Designing a minibinder against dihydrofolate reductase

The target is a dihydrofolate reductase from an uncultured bacterium, an enzyme of the family that reduces dihydrofolate to tetrahydrofolate.

Target sequence: MISFIVAITKNHVMARDGGLPWHLKTDKEYYRAKANGHIVVMGSTTFEQVGTSITNREIIVLTRDSSYHPDGVTVAHSIQEALPKTDEEVMVLGGGQVFAAALPYADRMYITEIDAELQGDVFFPQFNRDEWREVSREHHRKDADNEYDFDFVVYDRTK

Starting binder, 63 residues: SEIEELFELAARYLPPEYVRRLRRAYHFARQYFADDEEEFERYLRFLLRHYRRIIRRRIAELQ

A model of the two together, with the target as the first chain:
């Protein structure tokens, strides 16, 4: 089972200038909770940013850089290599190019939908809404630790 | 500081795109781990070790 986890704004922004254009402590905790204990797939940029924050069984780093050999990870050079054949849930953590490459194989998406339109330079790939069904939605209000309202949403692929 | 020394060392031996990537990773993590100093310290130790290894490998290739 191939699952995505990602937070996006109303205009599908994932990042700006190498950072997050929001502060959402509750989303950070959710992201970590969903990834912990799973096989995870991510690009090298994402690995260098957040790889230490996740307690994982296996980290698979997808990169075109043949000289990239960090300790303690499996390196893959194509999406086919990066997505193991397993009955377990495999979590895809990004970034945008990794999501785009993995999207044809995804079965589930955990999307944090942030109730804001923000400027950004990394976007979640467009996907065909007819192929996906919303199976749950949990609303969270902004507070001292969370800058915006947001929903934790789960989508399952229908086809 | 150790991170400033790492930036200088990276600029000496690595292509400019690696230096930009290193700086972006550090900037992201300062924001991302802002609420937990212990977690940020563990991240910083990872980043230093990770890039020092890359730099040492590059130096060996140039010799």
């Amino acid at each position: 089972m191939i699952s995505f986890i990602v937070a996006i704004t109303k205009n599908h922004v994932m990042a700006r200038d190498g950072g997050l254009p929001w502060h959402l402590k509750t989303d950070k905790e959710y992201y970590r909770a969903k990834a912990n204990g799973h096989i995870v797939v991510m690009g090298s940029t994402t690995f260098e940013q957040v790889g230490t924050s996740i307690t994982n069984r296996e980290i698979i780093v997808l990169t075109r850089d043949s000289s990239y050999h960090p300790d303690g990870v499996t390196v893959a050079h194509s999406i086919q290599e990066a997505l193991p054949k397993t009955d377990e849930e495999v979590m895809v953590l990004g970034g945008g190019q990794v999501f785009a490459a993995a999207l044809p194989y995804a079965d589930r998406m955990y999307i944090t939908e942030i109730d804001a339109e923000l400027q950004g330079d990394v976007f979640f790939p467009q996907f065909n809404r007819d192929e996906w069904r919303e199976v749950s939605r949990e609303h969270h209000r902004k507070d001292a630790d969370n800058e915006y309202d947001f929903d934790f949403v789960v989508y399952d692929r229908t086809k | 500081s150790e991170i400033e020394e790492l930036f200088e060392l990276a600029a000496r031996y690595l292509p400019p795109e690696y230096v930009r990537r290193l700086r972006r990773a550090y900037h992201f993590a300062r924001q991302y781990f802002a609420d937990d100093e212990e977690e940020f310290e563990r991240y910083l130790r990872f980043l230093l070790r990770h890039y020092r290894r890359i730099i040492r490998r590059r130096i060996a290739e140039l010799q």

The site spans the target's loop from D17 to H23, a helix bearing K25, K28 and R32, a helical stretch from F47 to I54, and the loop from S67 to D71. The binder faces it with its second and third helices. All structures here are predicted, and each effect described is calculated from the modelled interface, with nothing measured. Each round edits the best design so far and is compared with it.

1. A25->S/E39->D is predicted to be strongly deleterious. On helix 2, binder S25 trades packing against target E48 for a hydrogen bond to its backbone. On helix 3, the shorter D39 keeps the salt bridge to target R32. Binder Y43, however, loses its contacts with target E48 and Q49, so the new bond may come at the expense of the surrounding fit. The starting design stays.

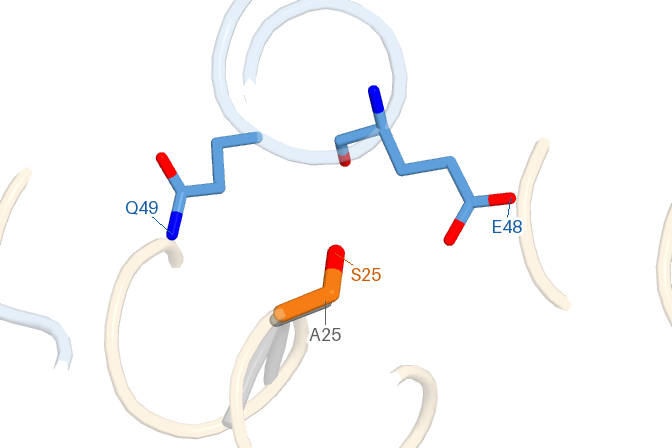
A25->S beside target E48 and Q49, with the old side chain gray, the new one orange and target residues blue. In every panel, a dashed line is a polar contact in that particular model; the text follows the consensus of the predictions, so the two can differ.

2. Q31->L/D35->A underperforms badly in silico, with no reliable placement of the binder. Leucine cannot make the side-chain hydrogen bond that binder Q31 gave to the backbone of target L20. Alanine removes a negative charge from the binder's loop, which lay at the edge of target H23, K25 and K28. Either loss could matter, and neither edit is kept.

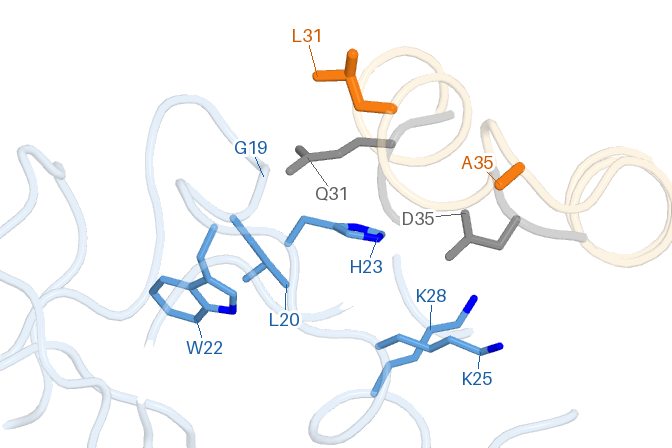
Q31->L/D35->A with target L20, H23, K25 and K28.

3. Y32->L/A34->E/L44->E is favored by the calculation. Binder L32 still packs against target K28 and V50, though it gives up the tyrosine's contact with target L20. Binder E34 forms a salt bridge with target K28 where alanine had no lasting contact, while binder position 44 stays out of the interface. The added charge pairing is a plausible source of the gain, but the edits are not tested separately. All three carry forward.

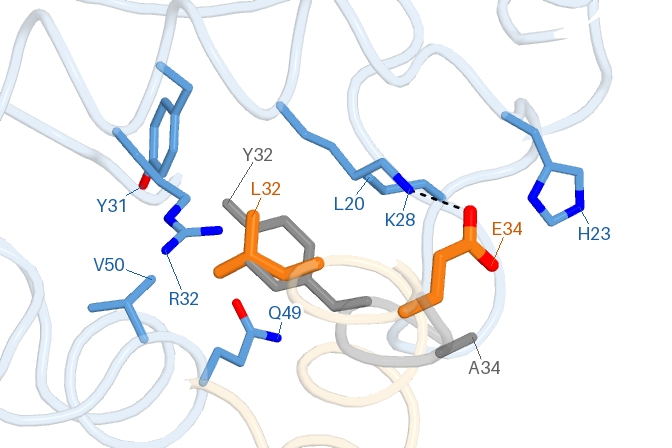
Y32->L/A34->E with target L20, K28 and V50.

4. With A29->E/L32->H/D35->G, predicted affinity falls sharply and the model cannot settle on a complex. Binder A29 only grazed target Q49, and glutamate adds bulk and charge there. Histidine puts a polar ring where binder L32 packed against target K28 and V50. Glycine removes binder D35's salt bridge to target K28 and its packing on K25. With several possible causes, the set is dropped.

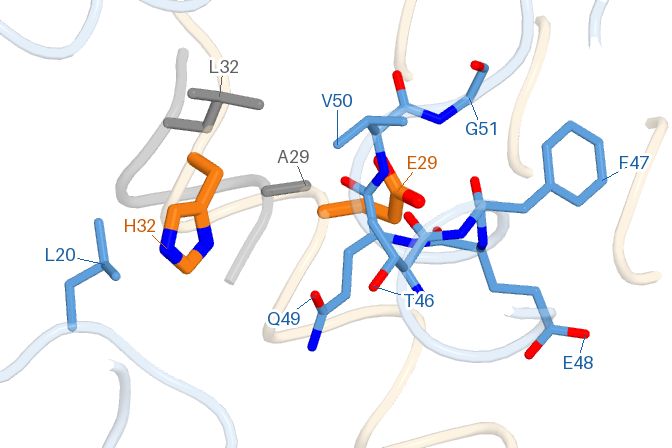
L32->H/A29->E, laid onto the earlier design's pose, near target E48, Q49 and V50.

5. Q31->S/F46->Y/H50->F is predicted to be neutral. Binder S31 loses target G19 and L20 but hydrogen bonds to K28. On helix 3, Y46 retains target F47 and T52, lets go of E48 and G51, and bonds to the backbone of D71. Binder F50 preserves the histidine's packing on target E48, Y68 and P70 without its hydrogen bonds. The gains and losses may cancel, and the round 3 design remains in place.

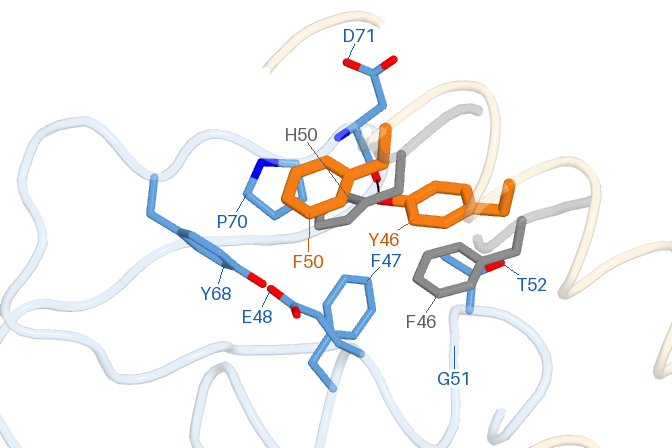
F46->Y/H50->F among target F47, E48, T52, Y68, P70 and D71.

6. E39->L/R49->V performs about the same in silico. Binder L39 gives up a salt bridge to target R32 and a hydrogen bond to S53, which it now just brushes. Binder R49 was only marginally in contact with target D71, and valine makes no steady contact. The polar bonds of binder E39 appear dispensable here, perhaps offset by new contacts such as binder L32 against target R32. The edits are not adopted.

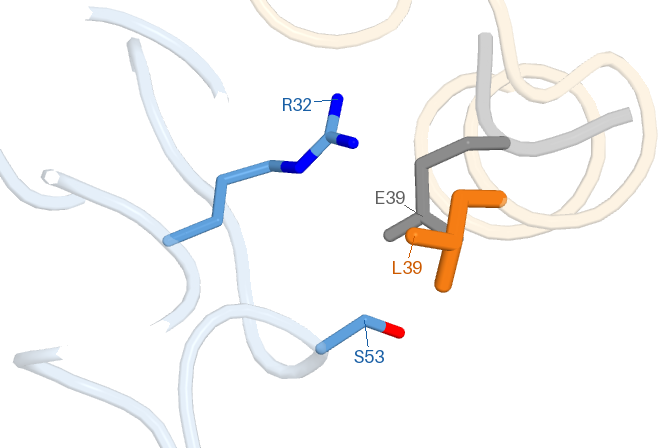
E39->L near target R32 and S53.

7. The calculation strongly disfavors F28->L/D35->E, finding no dependable binding mode. Binder F28 lay across target G19, L20 and Q49, a surface that leucine's smaller side chain may cover poorly. Glutamate retains the charge of binder D35 but extends it by one carbon, which could upset the pairing with target K28. Both chemically conservative edits are discarded.

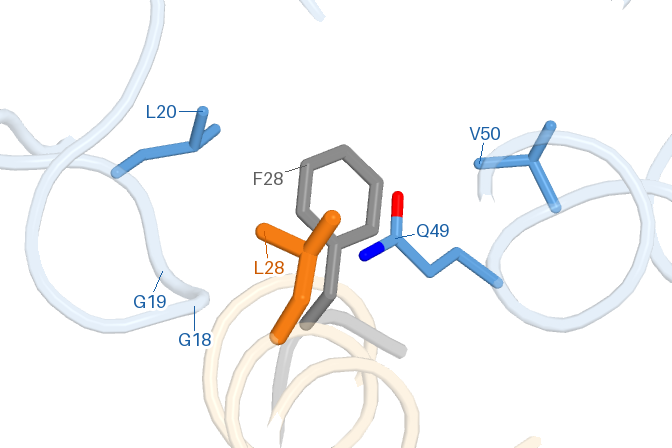
F28->L with target G19, L20 and Q49.

8. Predicted affinity rises with F33->Y/Y51->F. Binder Y33 keeps the packing against target R32 and adds a hydrogen bond to the backbone of V50. Binder F51 loses a hydrogen bond to target E48 but still packs against it. Elsewhere, binder L32 gains target R32, and binder D35 gains a salt bridge with target K25. A hydroxyl seems useful at binder position 33 and expendable at 51, although only the pair is tested. This becomes the best design so far.

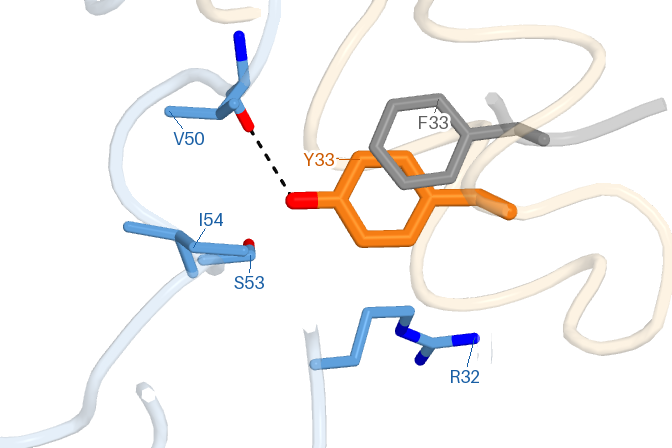
F33->Y beside target R32 and V50.

9. L32->Q/E39->T underperforms by a wide margin in silico. Binder L32 packed against target K28, Y31, R32 and V50, whereas glutamine holds only K28 and R32. Binder T39 loses the hydrogen bond to target S53. Since round 6 tolerated losing that bond, the likelier cause is a polar amide facing the nonpolar surfaces of target Y31 and V50. The round 8 design stands.

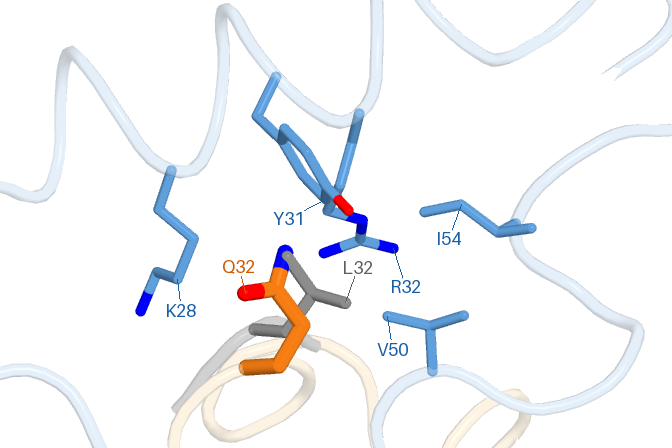
L32->Q among target K28, Y31, R32 and V50.

10. R24->F/R49->F/F51->I is predicted to be highly deleterious. Binder R24 packed against target D17 and G18 and bonded to the D17 backbone, but phenylalanine only skims G18. Binder F49 cannot keep the arginine's salt bridge to target D71, and binder I51 falls out of steady contact with target E48. Removing two positive charges beside acidic residues probably adds to the cost of lost packing. None is retained.

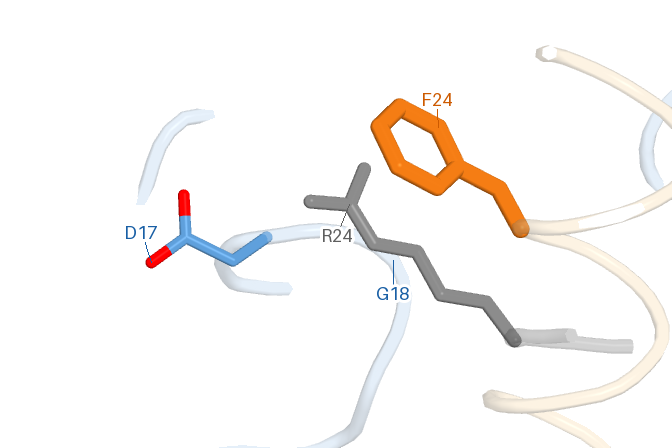
R24->F next to target D17 and G18.

11. F28->E/Q31->E/D36->T is heavily disfavored by the calculation, and the binder's position becomes uncertain. A carboxylate replaces the binder ring that packed against target L20 and Q49, and burying a charge there is likely to be costly. Binder Q31 had only slight contact with target K28, while threonine removes binder D36's salt bridge to target R32. The best design so far is unchanged.

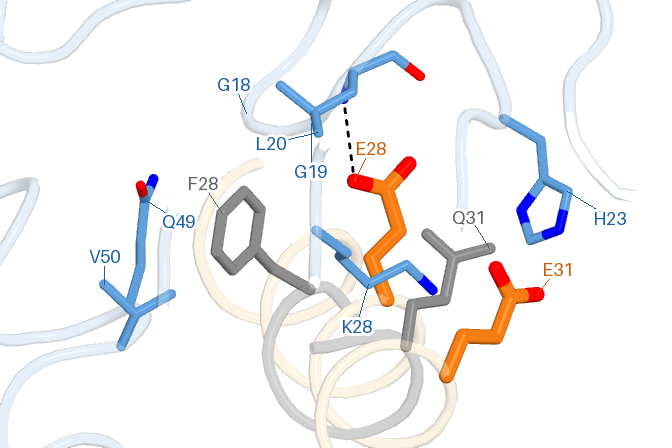
F28->E/Q31->E with target G19, L20, K28 and Q49.

12. Predicted affinity drops steeply for F28->L/F46->N/H50->N. Binder L28 contacts target G18 and G19 in place of L20 and Q49. Binder N46 hardly reaches target T52, where phenylalanine also covered F47, E48 and G51. Binder N50 keeps target P70 and bonds to the D71 backbone but loses E48 and Y68. Three rings give way to smaller side chains, and the reduced packing probably explains the result. The edits are set aside.

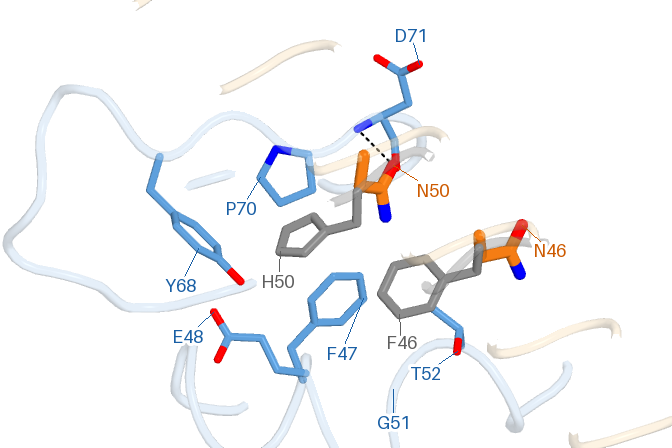
H50->N/F46->N with target F47, E48, T52, Y68, P70 and D71.

13. R24->Y/E34->Q fares much worse in silico. Binder Y24 packs against target G18 but loses D17, as phenylalanine did in round 10. Binder Q34 gains packing and a hydrogen bond with target H23, yet removes a negative charge near the target's lysines. Binder L32 also loses target Y31 and R32. The new contacts apparently do not compensate, and neither edit goes forward.

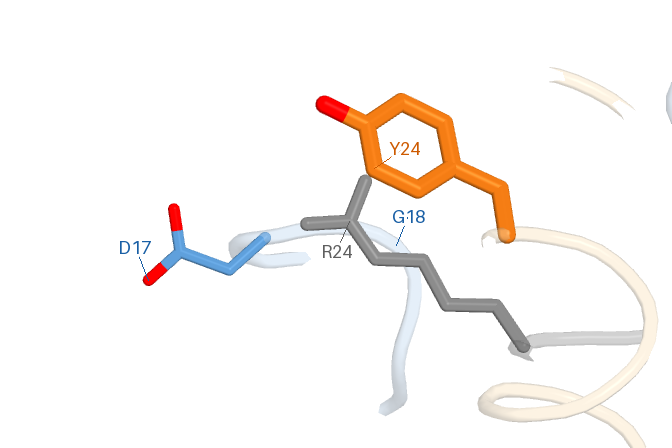
R24->Y beside target D17 and G18.

14. R21->L/R42->S is predicted to be severely deleterious, leaving no trustworthy model of the complex. On helix 2, leucine can form neither R21's salt bridge to target E48 nor its hydrogen bond to target S44. Binder R42 made only glancing contact with target S53, so the loss of binder R21 is the more likely explanation. Both arginines stay.

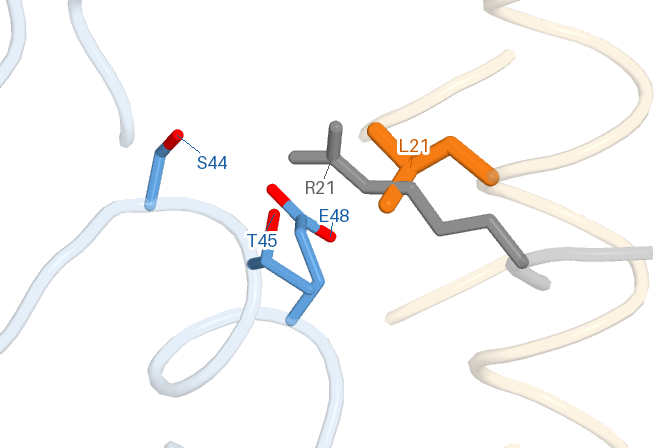
R21->L near target S44 and E48.

15. Y18->D/A29->G outperforms the best design so far in silico. Binder Y18 only brushed target E48 and Y68, and aspartate has no steady contact. Binder G29, like alanine, barely meets target Q49. These contacts do not explain the gain. Helix 2 may settle differently, since binder F28 picks up target G18 and binder Q31 regains packing and a hydrogen bond at target L20. Both edits carry forward.

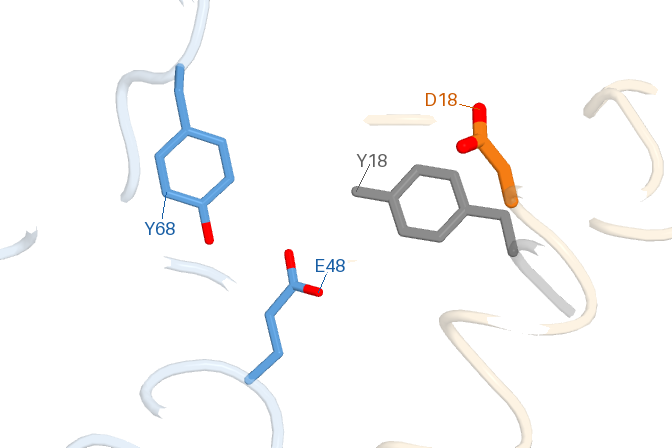
Y18->D with target E48 and Y68.

16. The calculation disfavors L32->M/F51->R/I54->L by a large margin. Binder M32 keeps target K28, Y31 and R32, adding a backbone hydrogen bond to R32, but loses V50. Binder R51 forms a salt bridge with target E48 while binder R21 loses its own, suggesting that the arginines compete. Binder position 54 remains peripheral. The round 15 design is retained.

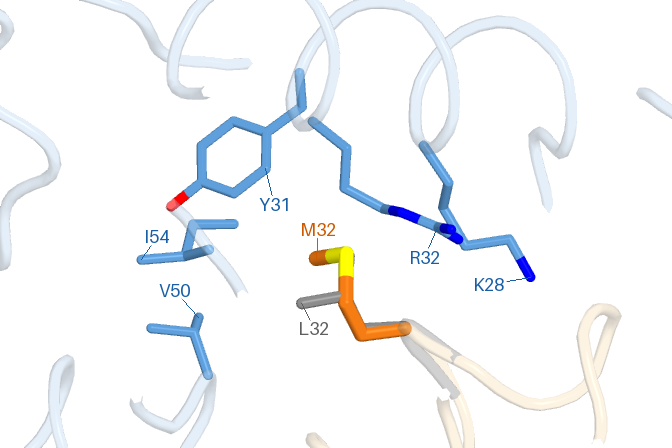
L32->M among target K28, Y31, R32 and V50.

17. With E39->Y/F46->Y, predicted affinity falls a long way. Binder Y39 loses the hydrogen bond to target S53. Binder Y46 again exchanges target E48 and G51 for D71, and binder H50 loses its packing on target E48 and its bond to Y68. Y46 was part of a neutral set in round 5, so the cost may come from the bulky Y39 or from pairing Y46 with H50. Neither edit is taken up.

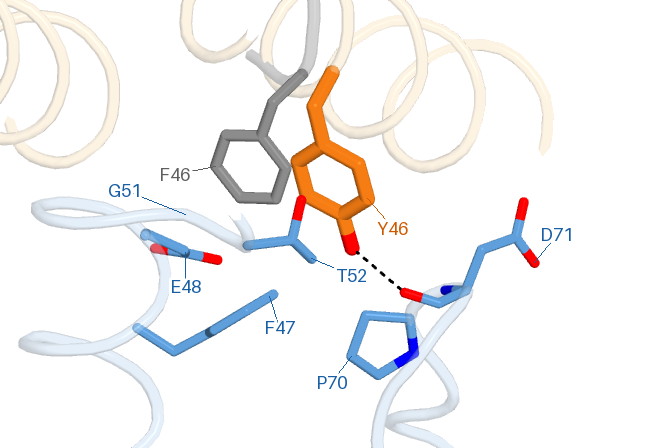
F46->Y with target F47, E48, G51, T52 and D71.

18. Y33->L/D35->Q underperforms greatly in silico and yields no convincing docked arrangement. Leucine lacks the ring and hydroxyl with which binder Y33 packed against target R32 and V50 and bonded to the V50 backbone. Glutamine cannot preserve binder D35's salt bridge to target K28. Either could be responsible, and both are rejected.

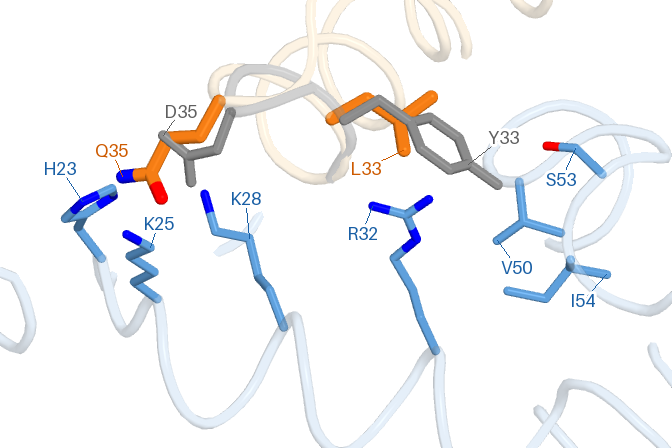
Y33->L/D35->Q with target K25, K28, R32 and V50.

The best design overall comes from round 15 and carries Y18->D/A29->G/Y32->L/F33->Y/A34->E/L44->E/Y51->F. It far outperforms the starting binder in silico, and its interface is predicted with confidence.

Final sequence: SEIEELFELAARYLPPEDVRRLRRAYHFGRQLYEDDEEEFERYERFLLRHFRRIIRRRIAELQ

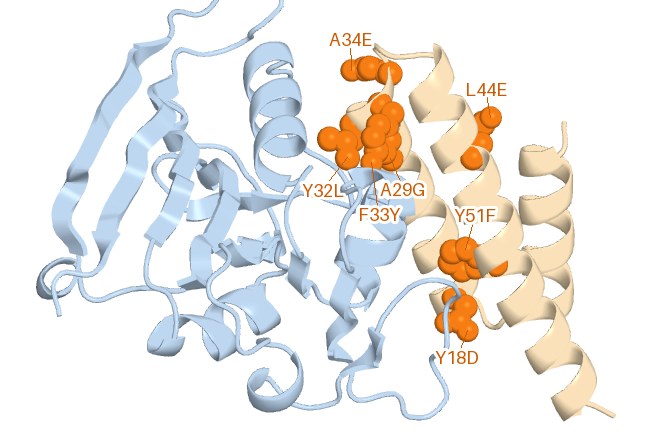
The final complex, with the target pale blue, the binder pale orange and side chains that differ from the start as orange spheres.

The predictions favor a binder with a well-packed core and charges matched to the target around it, though the role of each position is inferred from combined edits. On helix 2, they favor phenylalanine at 28 over target G18 to L20 and Q49, leucine at 32 against target Y31 and V50, and tyrosine at 33 bonding to the target V50 backbone. Binder position 31 suits an uncharged polar residue, and 29 a very small one. On helix 3, rings at 43, 46, 50 and 51 cover the target from F47 to T52 and at Y68.

Around this core, the predictions favor acidic binder residues at 34, 35 and 36, facing target K25, K28 and R32. Every variant that replaces binder D35, even with glutamate, loses a reliable placement. Binder arginines at 21, 24 and 53 suit target E48, D17 and D71, respectively. The calculations argue against shrinking the rings at binder positions 28 and 46, making 32 polar, putting an aromatic residue at 24, or adding a second arginine at target E48. A new hydrogen bond or salt bridge is not predicted to be enough when established packing is lost with it.